The target was methionine--tRNA ligase, possibly a single domain of it: MANKEIIEISEFAKLDLRIGKIENAERIKGSKKLIKLDVDVGNEMRQMVAGIAEDYNPEDLIGELIPVLTNLKPVKLMGVESQGMILAVEVNGKPILLHPDREAPAGSRIR

The starting binder was an antibody Fv: VH: QVQLQQSGAELVRPGTSVKISCKASGYTYTNHIFGWVKQRPGHGLEWIGDILKNHFYDNYNEKFKGKATLTADTSSSTAYMQLSSLTSEDSAVYFCATREMDDEYWGQGTTLTVSS VL: DIQMTQSSSSFSVSLGDRTTITCKASEDVENQLAWFQQKPGNAPRLLISGASILATGVPSRFSGSGSGKDYTLSITSLQTEDVATYYCQQSFKVPFTFGGGTKLEIK

Structure prediction before any mutation:
């Protein structure tokens, strides 16, 4: 695993990182990997798609707070548009979700 | 315009491994789904798998699990496919492709010949 | 796996004519269906996505239609440059399977 190049703080400042609240989650038909999430990012709902279905059940995700990047160009995964992405730990190619250590309102900014 | 450049043709012996690269350029962003497709004469097109690393999406045709390993370097917009334990059945042209919502772009293909 | 069947492996068609190529899925693929054109020695080229959405730069004489299990690629006013093999592919359910291909030839 190669180290990425050093960046200026101005590059980081371009990211719109927030705490999102998962309001709905469902598996995508035809996929063993994809979950579609409806995420409250404070001022709007966002649809996000992530390959976490082998490690998480959708019903267990509802109500959870997760870090999200909201200003990412959309991508379609198996016909479903993802309007941002969730942030998670990668261990041996598998996702481990992140949560704040205490309550934070949906839409709270991450710095 | 978007272009995908694949690494050159390979002539290899059975039992070895090969790694094929696919570099995307001409995009204003680098978070692409990279797909891989195998084509042999008389066998049409076979989808191998897709990868979108930042969404934890690496999806394989079960037929190619254990044969193909897909990776990507998002910072360089480059995808890789490693093929292991090569046999003559792996001789083919391999294509990479990227998807952008309703458009799809393909590399020129990499010819792999596995010969004893 | 979803089987994609293109019932004809080849057609002979006159220049300027309209032709259709069909693709049948073994299960409903909910319009997640693409059509590709491939000429010898070249990579496939996307023509149609989402069953009916024309890809950028593809001539309007190409169109796609269908739903459920049954899909059609139409070419109006056939040109010499349209001589190729045409493949359908579903992207509804992994693995994303291709049809066997239909080769268009000129009479």
């Amino acid at each position: 695993m190669a180290n990425k190049e050093i960046i200026e703080i101005s590059e980081f400042a371009k990211l719109d990182l927030r705490i999102g609240k998962i309001e709905n989650a469902e598996r995508i038909k035809g996929s063993k990997k994809l979950i579609k999430l409806d995420v409250d990012v404070g001022n709007e709902m966002r649809q996000m798609v992530a390959g976490i279905a082998e490690d998480y059940n959708p019903e267990d995700l509802i109500g959870e707070l997760i870090p999200v990047l909201t200003n990412l160009k959309p991508v379609k995964l198996m016909g479903v548009e993802s309007q941002g992405m969730i942030l998670a730990v990668e261990v041996n190619g598998k996702p481990i979700l992140l949560h704040p250590d205490r309550e934070a309102p949906a839409g709270s900014r991450i710095r | 315009q978007v272009q995908l450049q694949q690494s050159g043709a390979e002539l290899v012996r059975p039992g070895t491994s090969v790694k094929i690269s696919c570099k995307a350029s001409g995009y204003t962003y680098t978070n692409h789904i990279f797909g891989w497709v195998k084509q042999r004469p008389g066998h049409g097109l076979e989808w191998i798998g897709d990868i979108l690393k930042n969404h934890f999406y690496d999806n394989y045709n079960e037929k190619f699990k254990g044969k193909a390993t897909l990776t990507a370097d998002t910072s360089s917009s480059t995808a890789y496919m490693q093929l292991s334990s090569l046999t003559s059945e792996d001789s083919a042209v391999y294509f990479c492709a990227t998807r952008e919502m309703d458009d799809e772009y393909w590399g020129q293909g990499t010819t792999l010949t596995v010969s004893s | 796996d979803i089987q994609m069947t293109q019932s004809s492996s080849s057609f002979s068609v006159s220049l300027g004519d309209r032709t259709t190529i069909t693709c049948k899925a073994s299960e409903d693929v909910e319009n997640q269906l693409a059509w590709f054109q491939q000429k010898p020695g070249n990579a496939p080229r996307l023509l149609i996505s989402g069953a009916s959405i024309l890809a950028t730069g593809v001539p309007s004489r190409f169109s796609g239609s269908g739903s459920g299990k049954d899909y059609t690629l139409s070419i109006t006013s056939l040109q010499t440059e349209d001589v190729a093999t045409y493949y359908c592919q579903q992207s509804f359910k992994v693995p994303f399977t291709f049809g066997g291909g239909t080769k268009l030839e000129i009479k």

Binder residues are marked HC (heavy chain) or LC (light chain) and numbered sequentially along each chain; unmarked residues are the target's. The site combined hydrophobic side chains (Leu34, Val75, Leu77, Met78 and Met85) with lysines (Lys29, Lys33, Lys73 and Lys76) and a patch formed by Gly51, Ala88, Glu90 and Pro95. All structures and binding changes described here were predicted by computation, not observed in experiments. Each trial was made on the running best, initially the starting design.

Trial 1 combined HC T28E and HC H55N. HC Thr28 had no steady target contact. HC His55 packed against Val75, Leu77 and Met85 and hydrogen-bonded to the backbones of Gly51 and Gly84. Computed binding went down sharply, and the pair was dropped. The variant could not be placed reliably on the target. Replacing a ring with a small polar amide may have left the hydrophobic patch underfilled, though the added glutamate could also have contributed.

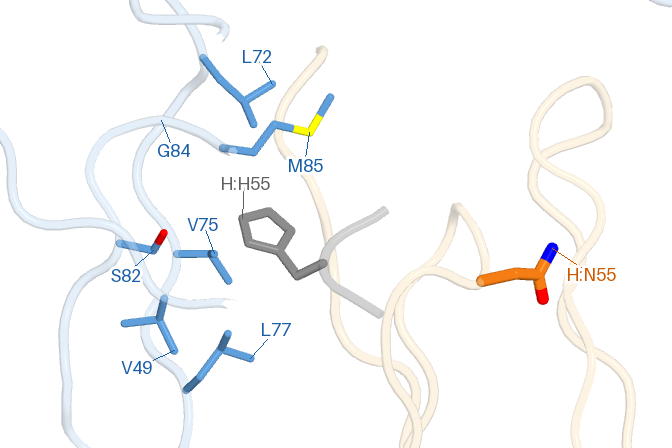
HC H55N is overlaid on the earlier pose near Val75, Leu77 and Met85, with the old side chain gray, the new one orange and target residues blue. Dashes in these pictures mark polar contacts in a single prediction; a bond that most other predictions lack is treated as absent in the text.

Trial 2 made HC D58S, changing an aspartate that held Lys33 through both a salt bridge and a backbone hydrogen bond. The mutation was predicted to impair binding severely and was not kept. No dependable bound structure emerged. Serine is short and neutral, so losing the charge pair was a likely cause.

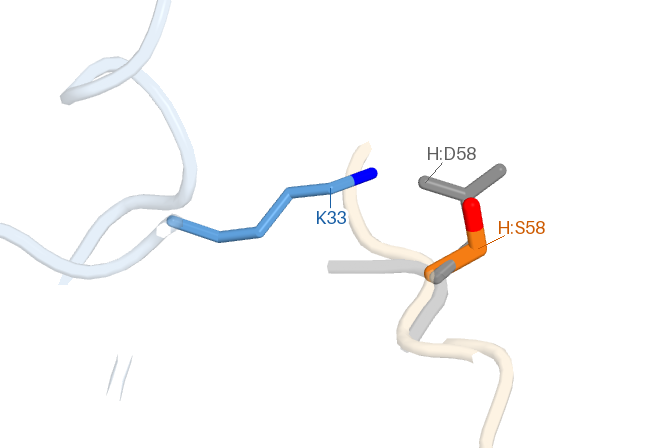
HC D58S is shown beside Lys33, superimposed on the earlier pose.

In trial 3, LC Q32R replaced a glutamine that hydrogen-bonded to the Gly79 backbone. Predicted binding was essentially unchanged, and the glutamine stayed. The arginine only grazed Met78 and Gly79, suggesting that the hydrogen bond had been worth little.

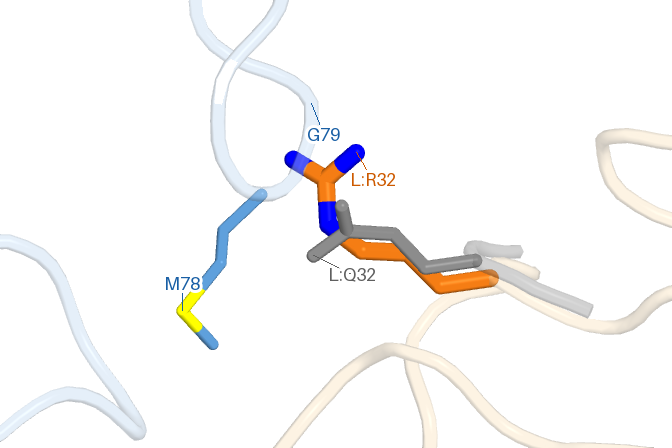
LC Q32R is shown with Met78 and Gly79.

Trial 4 paired HC K53H with LC S91R. Both old residues made marginal contacts, HC Lys53 with Glu90 and LC Ser91 with Met78. The pair was computed to be about neutral and was not adopted. HC His53 had no steady contact, LC Arg91 still only brushed Met78, and LC Val94 lost its backbone hydrogen bond with Gly30 and its packing against Met78. The contacts did not explain why those losses cost so little.

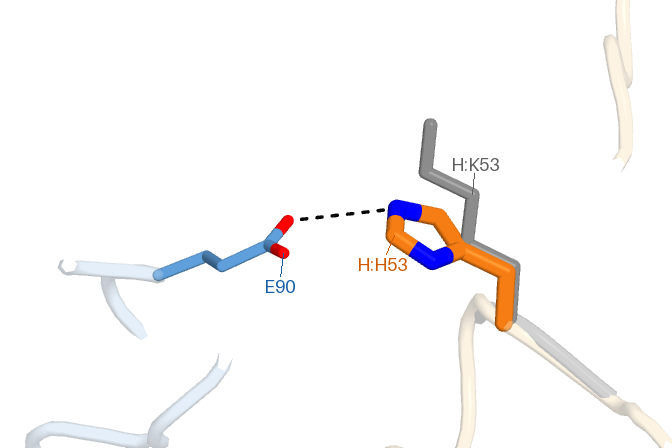
HC K53H is shown with Glu90.

Trial 5 introduced HC F56Y in CDR-H2, where the phenylalanine lay against Gly51, Ala88, Glu90 and Pro95. This was computed to be strongly unfavorable, so the phenylalanine remained. The variant's position on the target was uncertain. Since tyrosine adds only a hydroxyl, the patch probably lacked either room or a hydrogen-bond partner for it.

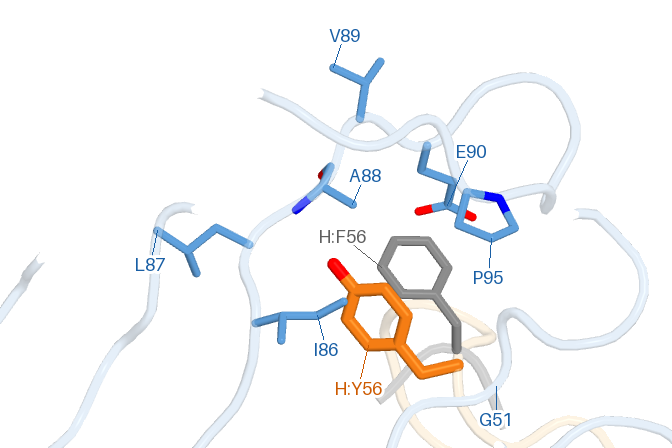
HC F56Y is laid onto the earlier pose among Gly51, Ala88, Glu90 and Pro95.

Trial 6 made HC H55Y, replacing the histidine that touched Val75, Leu77 and Met85 and bonded to the Gly51 and Gly84 backbones. Computed binding went up, and this variant became the running best. The tyrosine kept those packing partners and the main-chain bond with Gly51. The Gly84 bond disappeared, as did the contact between HC Leu52 and Leu77. The larger ring probably filled the hydrophobic patch well enough to outweigh both losses.

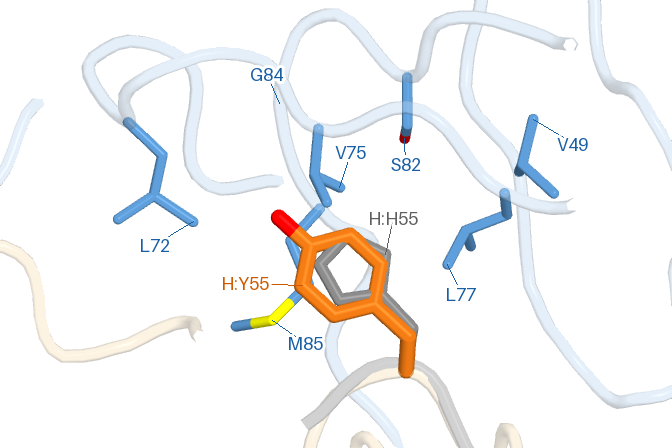
HC H55Y is shown with Val75, Leu77, Gly84 and Met85.

Trial 7 combined HC D58N and HC D102Y, at aspartates that formed salt bridges with Lys33 and Lys76, respectively. Predicted binding was reduced, and both aspartates were retained. HC Asn58 kept only the backbone hydrogen bond to Lys33, HC Tyr102 found no steady partner, and HC Met101 lost its packing against Val75 and Lys76. Removing the charges that complemented these lysines probably explained the decline, although the two mutations' shares could not be separated.

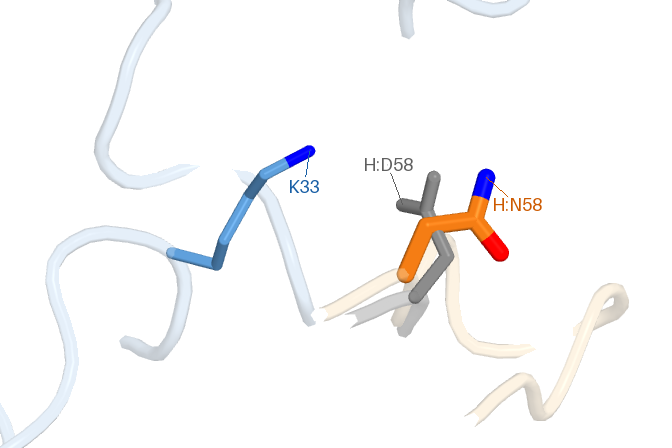
HC D58N is shown next to Lys33.

In trial 8, HC L52P accompanied LC F96L. HC Leu52 had rested against Val75, and LC Phe96 against Met78. The pair was expected to hurt binding badly and was discarded. There was no trustworthy bound model to inspect. Proline may have distorted CDR-H2, leucine may have covered Met78 less well, or both.

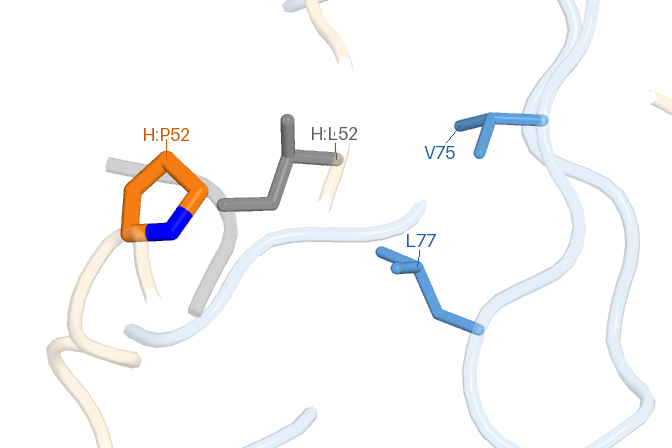
HC L52P is overlaid on the earlier pose beside Val75 and Leu77.

Trial 9 made HC Y57H and HC M101R. In the running best, HC Tyr57 contacted Leu34, Leu77 and Met78, while HC Met101 lay along Pro74, Val75, Lys76 and Glu81. Computed binding went down, and neither mutation was kept. HC His57 retained Leu34 and Leu77 but not Met78, and HC Leu52 regained Leu77. HC Arg101 traded the methionine's packing for a salt bridge with Glu81. The new charge pair apparently did not repay the nonpolar contact lost across the two positions.

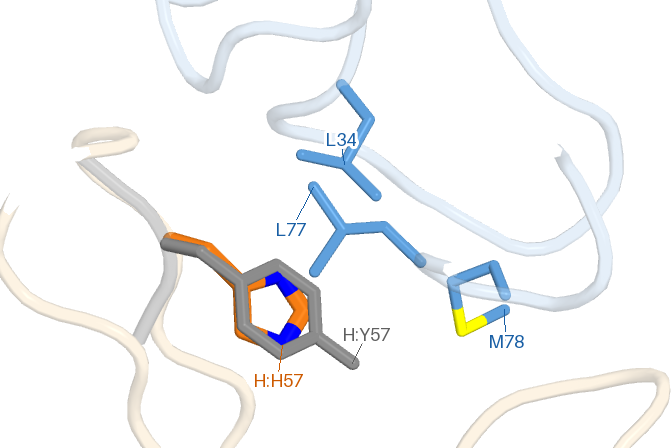
HC Y57H is shown with Leu34, Leu77 and Met78.

Trial 10 coupled HC I33P with HC Y57R. The isoleucine had packed against Val75 and Leu77, and the tyrosine against Leu34, Leu77 and Met78. Predicted binding was greatly reduced, so the running best stood. No bound arrangement could be assigned with confidence. Placing a charged arginine against hydrophobic side chains was a plausible cause, but this trial alone could not separate it from the proline.

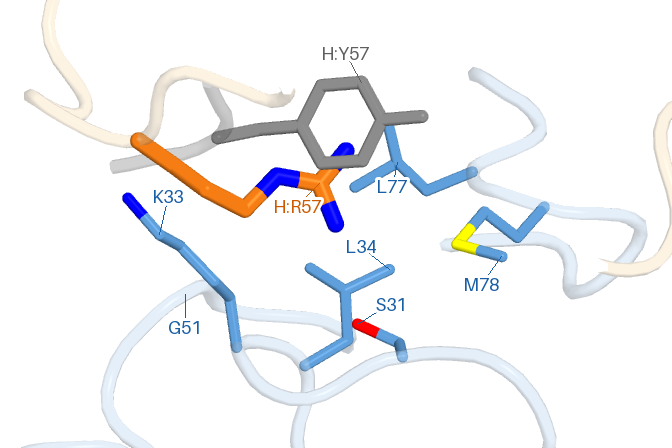
HC Y57R is superimposed on the earlier pose near Lys33, Leu34, Leu77 and Met78.

Trial 11 made HC I33V alone, shortening the side chain that met Val75 and Leu77. Computed binding stayed about level, and the isoleucine was retained. The valine made only glancing contact with Lys76 and Leu77, so close packing here seemed dispensable.

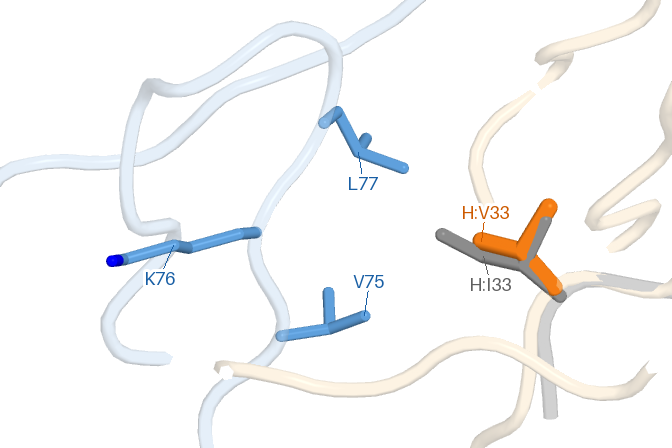
HC I33V is shown with Val75, Lys76 and Leu77.

Trial 12 combined HC Y29S and LC F92G. Each old aromatic ring had leaned on a lysine, HC Tyr29 on Lys73 and LC Phe92 on Lys29. The pair was predicted to improve binding, and both mutations joined the running best. HC Ser29 only brushed Lys73, and LC Gly92 lightly touched Lys29, Gly30 and Met78. HC Thr28 gained a backbone hydrogen bond to Lys73, while HC Tyr57 lost contact with Met78. Removing bulk may have let the loops settle more favorably, but neither mutation could be credited alone.

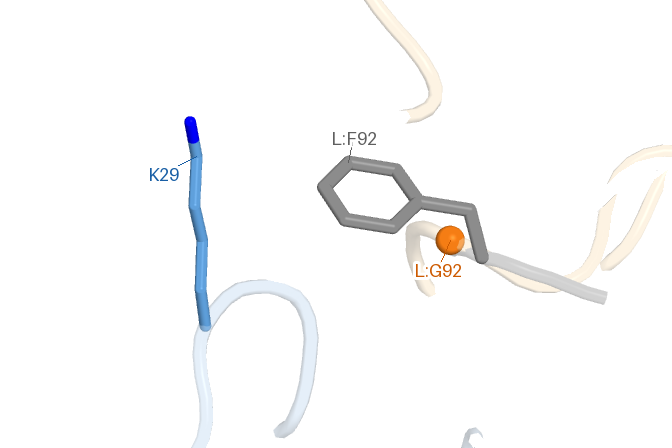
LC F92G is shown beside Lys29.

In trial 13, HC N54S changed an asparagine that by then only skimmed Met85. The mutation was computed to be roughly neutral and was not carried forward. Serine touched Met85 just as lightly, consistent with a peripheral position that accepted either small polar residue.

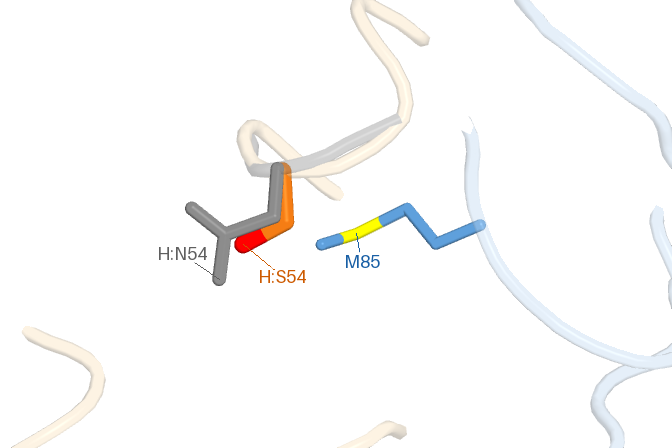
HC N54S is shown with Met85.

Trial 14 paired HC I33P with HC Y57M. HC Ile33 contacted Val75 and Leu77, and HC Tyr57 now contacted Leu34 and Leu77. Predicted binding was about the same, leaving the running best in place. Both new residues kept those partners. HC Leu52 regained Leu77, and HC Asn31 lost a hydrogen bond to the Lys73 backbone. Methionine apparently supplied enough nonpolar surface to stand in for the ring. The tolerance of proline also pointed toward arginine as the problem in trial 10, although the background had changed.

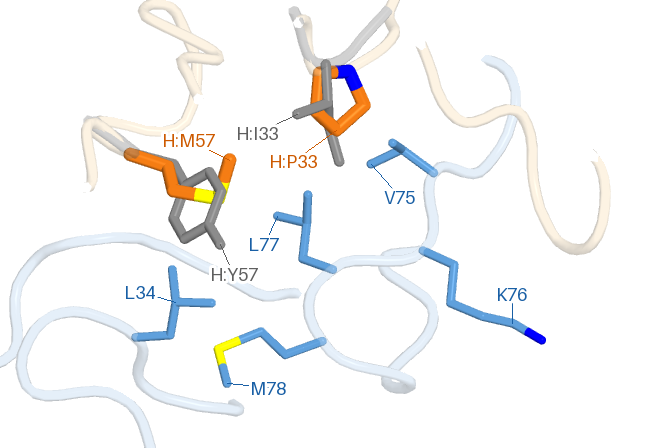
HC Y57M and HC I33P are shown with Leu34, Val75, Leu77 and Met78.

Trial 15 combined HC R99Q with LC Q32R. HC Arg99 had no steady target contact, and LC Gln32 now only grazed Met78 and Gly79. Computed binding hardly moved, and the pair was not adopted. HC Gln99 likewise lacked a steady partner, LC Arg32 packed against Met78, and HC Thr28 lost its bond to Lys73. The gain and loss may have offset each other, or both may have been minor.

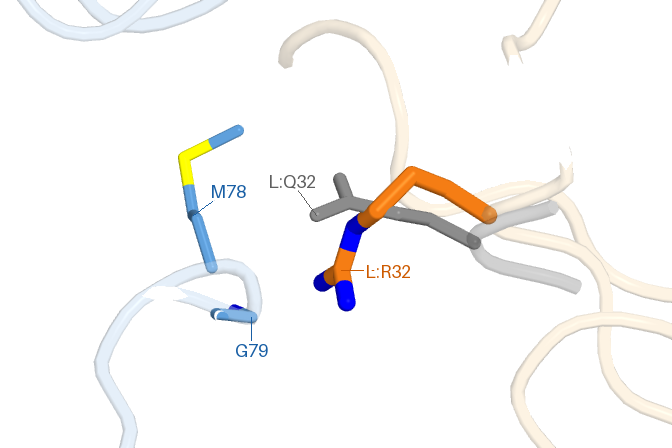
LC Q32R is drawn alongside Met78 and Gly79.

The overall best design, from trial 12, carried HC Y29S, HC H55Y and LC F92G. Its interface was modelled with confidence, and its predicted binding was greatly improved over the start.

Its sequence was: VH: QVQLQQSGAELVRPGTSVKISCKASGYTSTNHIFGWVKQRPGHGLEWIGDILKNYFYDNYNEKFKGKATLTADTSSSTAYMQLSSLTSEDSAVYFCATREMDDEYWGQGTTLTVSS VL: DIQMTQSSSSFSVSLGDRTTITCKASEDVENQLAWFQQKPGNAPRLLISGASILATGVPSRFSGSGSGKDYTLSITSLQTEDVATYYCQQSGKVPFTFGGGTKLEIK

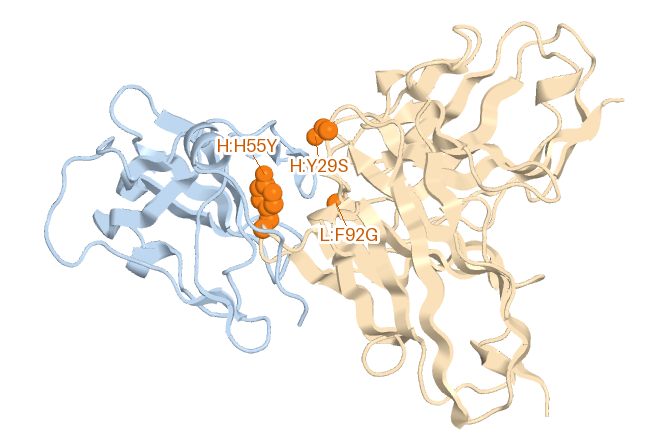
The final complex is shown with the target pale blue, the binder pale orange, and HC Y29S, HC H55Y and LC F92G marked by orange spheres.

The predictions favored an interface built around CDR-H2: tyrosine at HC 55 against Val75, Leu77 and Met85, phenylalanine at HC 56 against the Ala88 and Pro95 patch, and aspartate at HC 58 for Lys33. HC 57 appeared to need an uncharged, largely nonpolar side chain, such as tyrosine or methionine, over Leu34 and Leu77. Evidence from paired mutations also supported keeping HC Leu52, HC Met101 and LC Phe96 for packing and HC Asp102 for Lys76, and using small residues at HC 29 and LC 92 together. HC 33 accepted several nonpolar shapes, while changes at HC 53, HC 54, HC 99, LC 32 and LC 91 offered no computed gain. The predictions argued against adding a hydroxyl at HC 56 or neutralizing HC 58 and, less directly, against a small amide at HC 55, arginine at HC 57 or HC 101, and losing the charge at HC 102.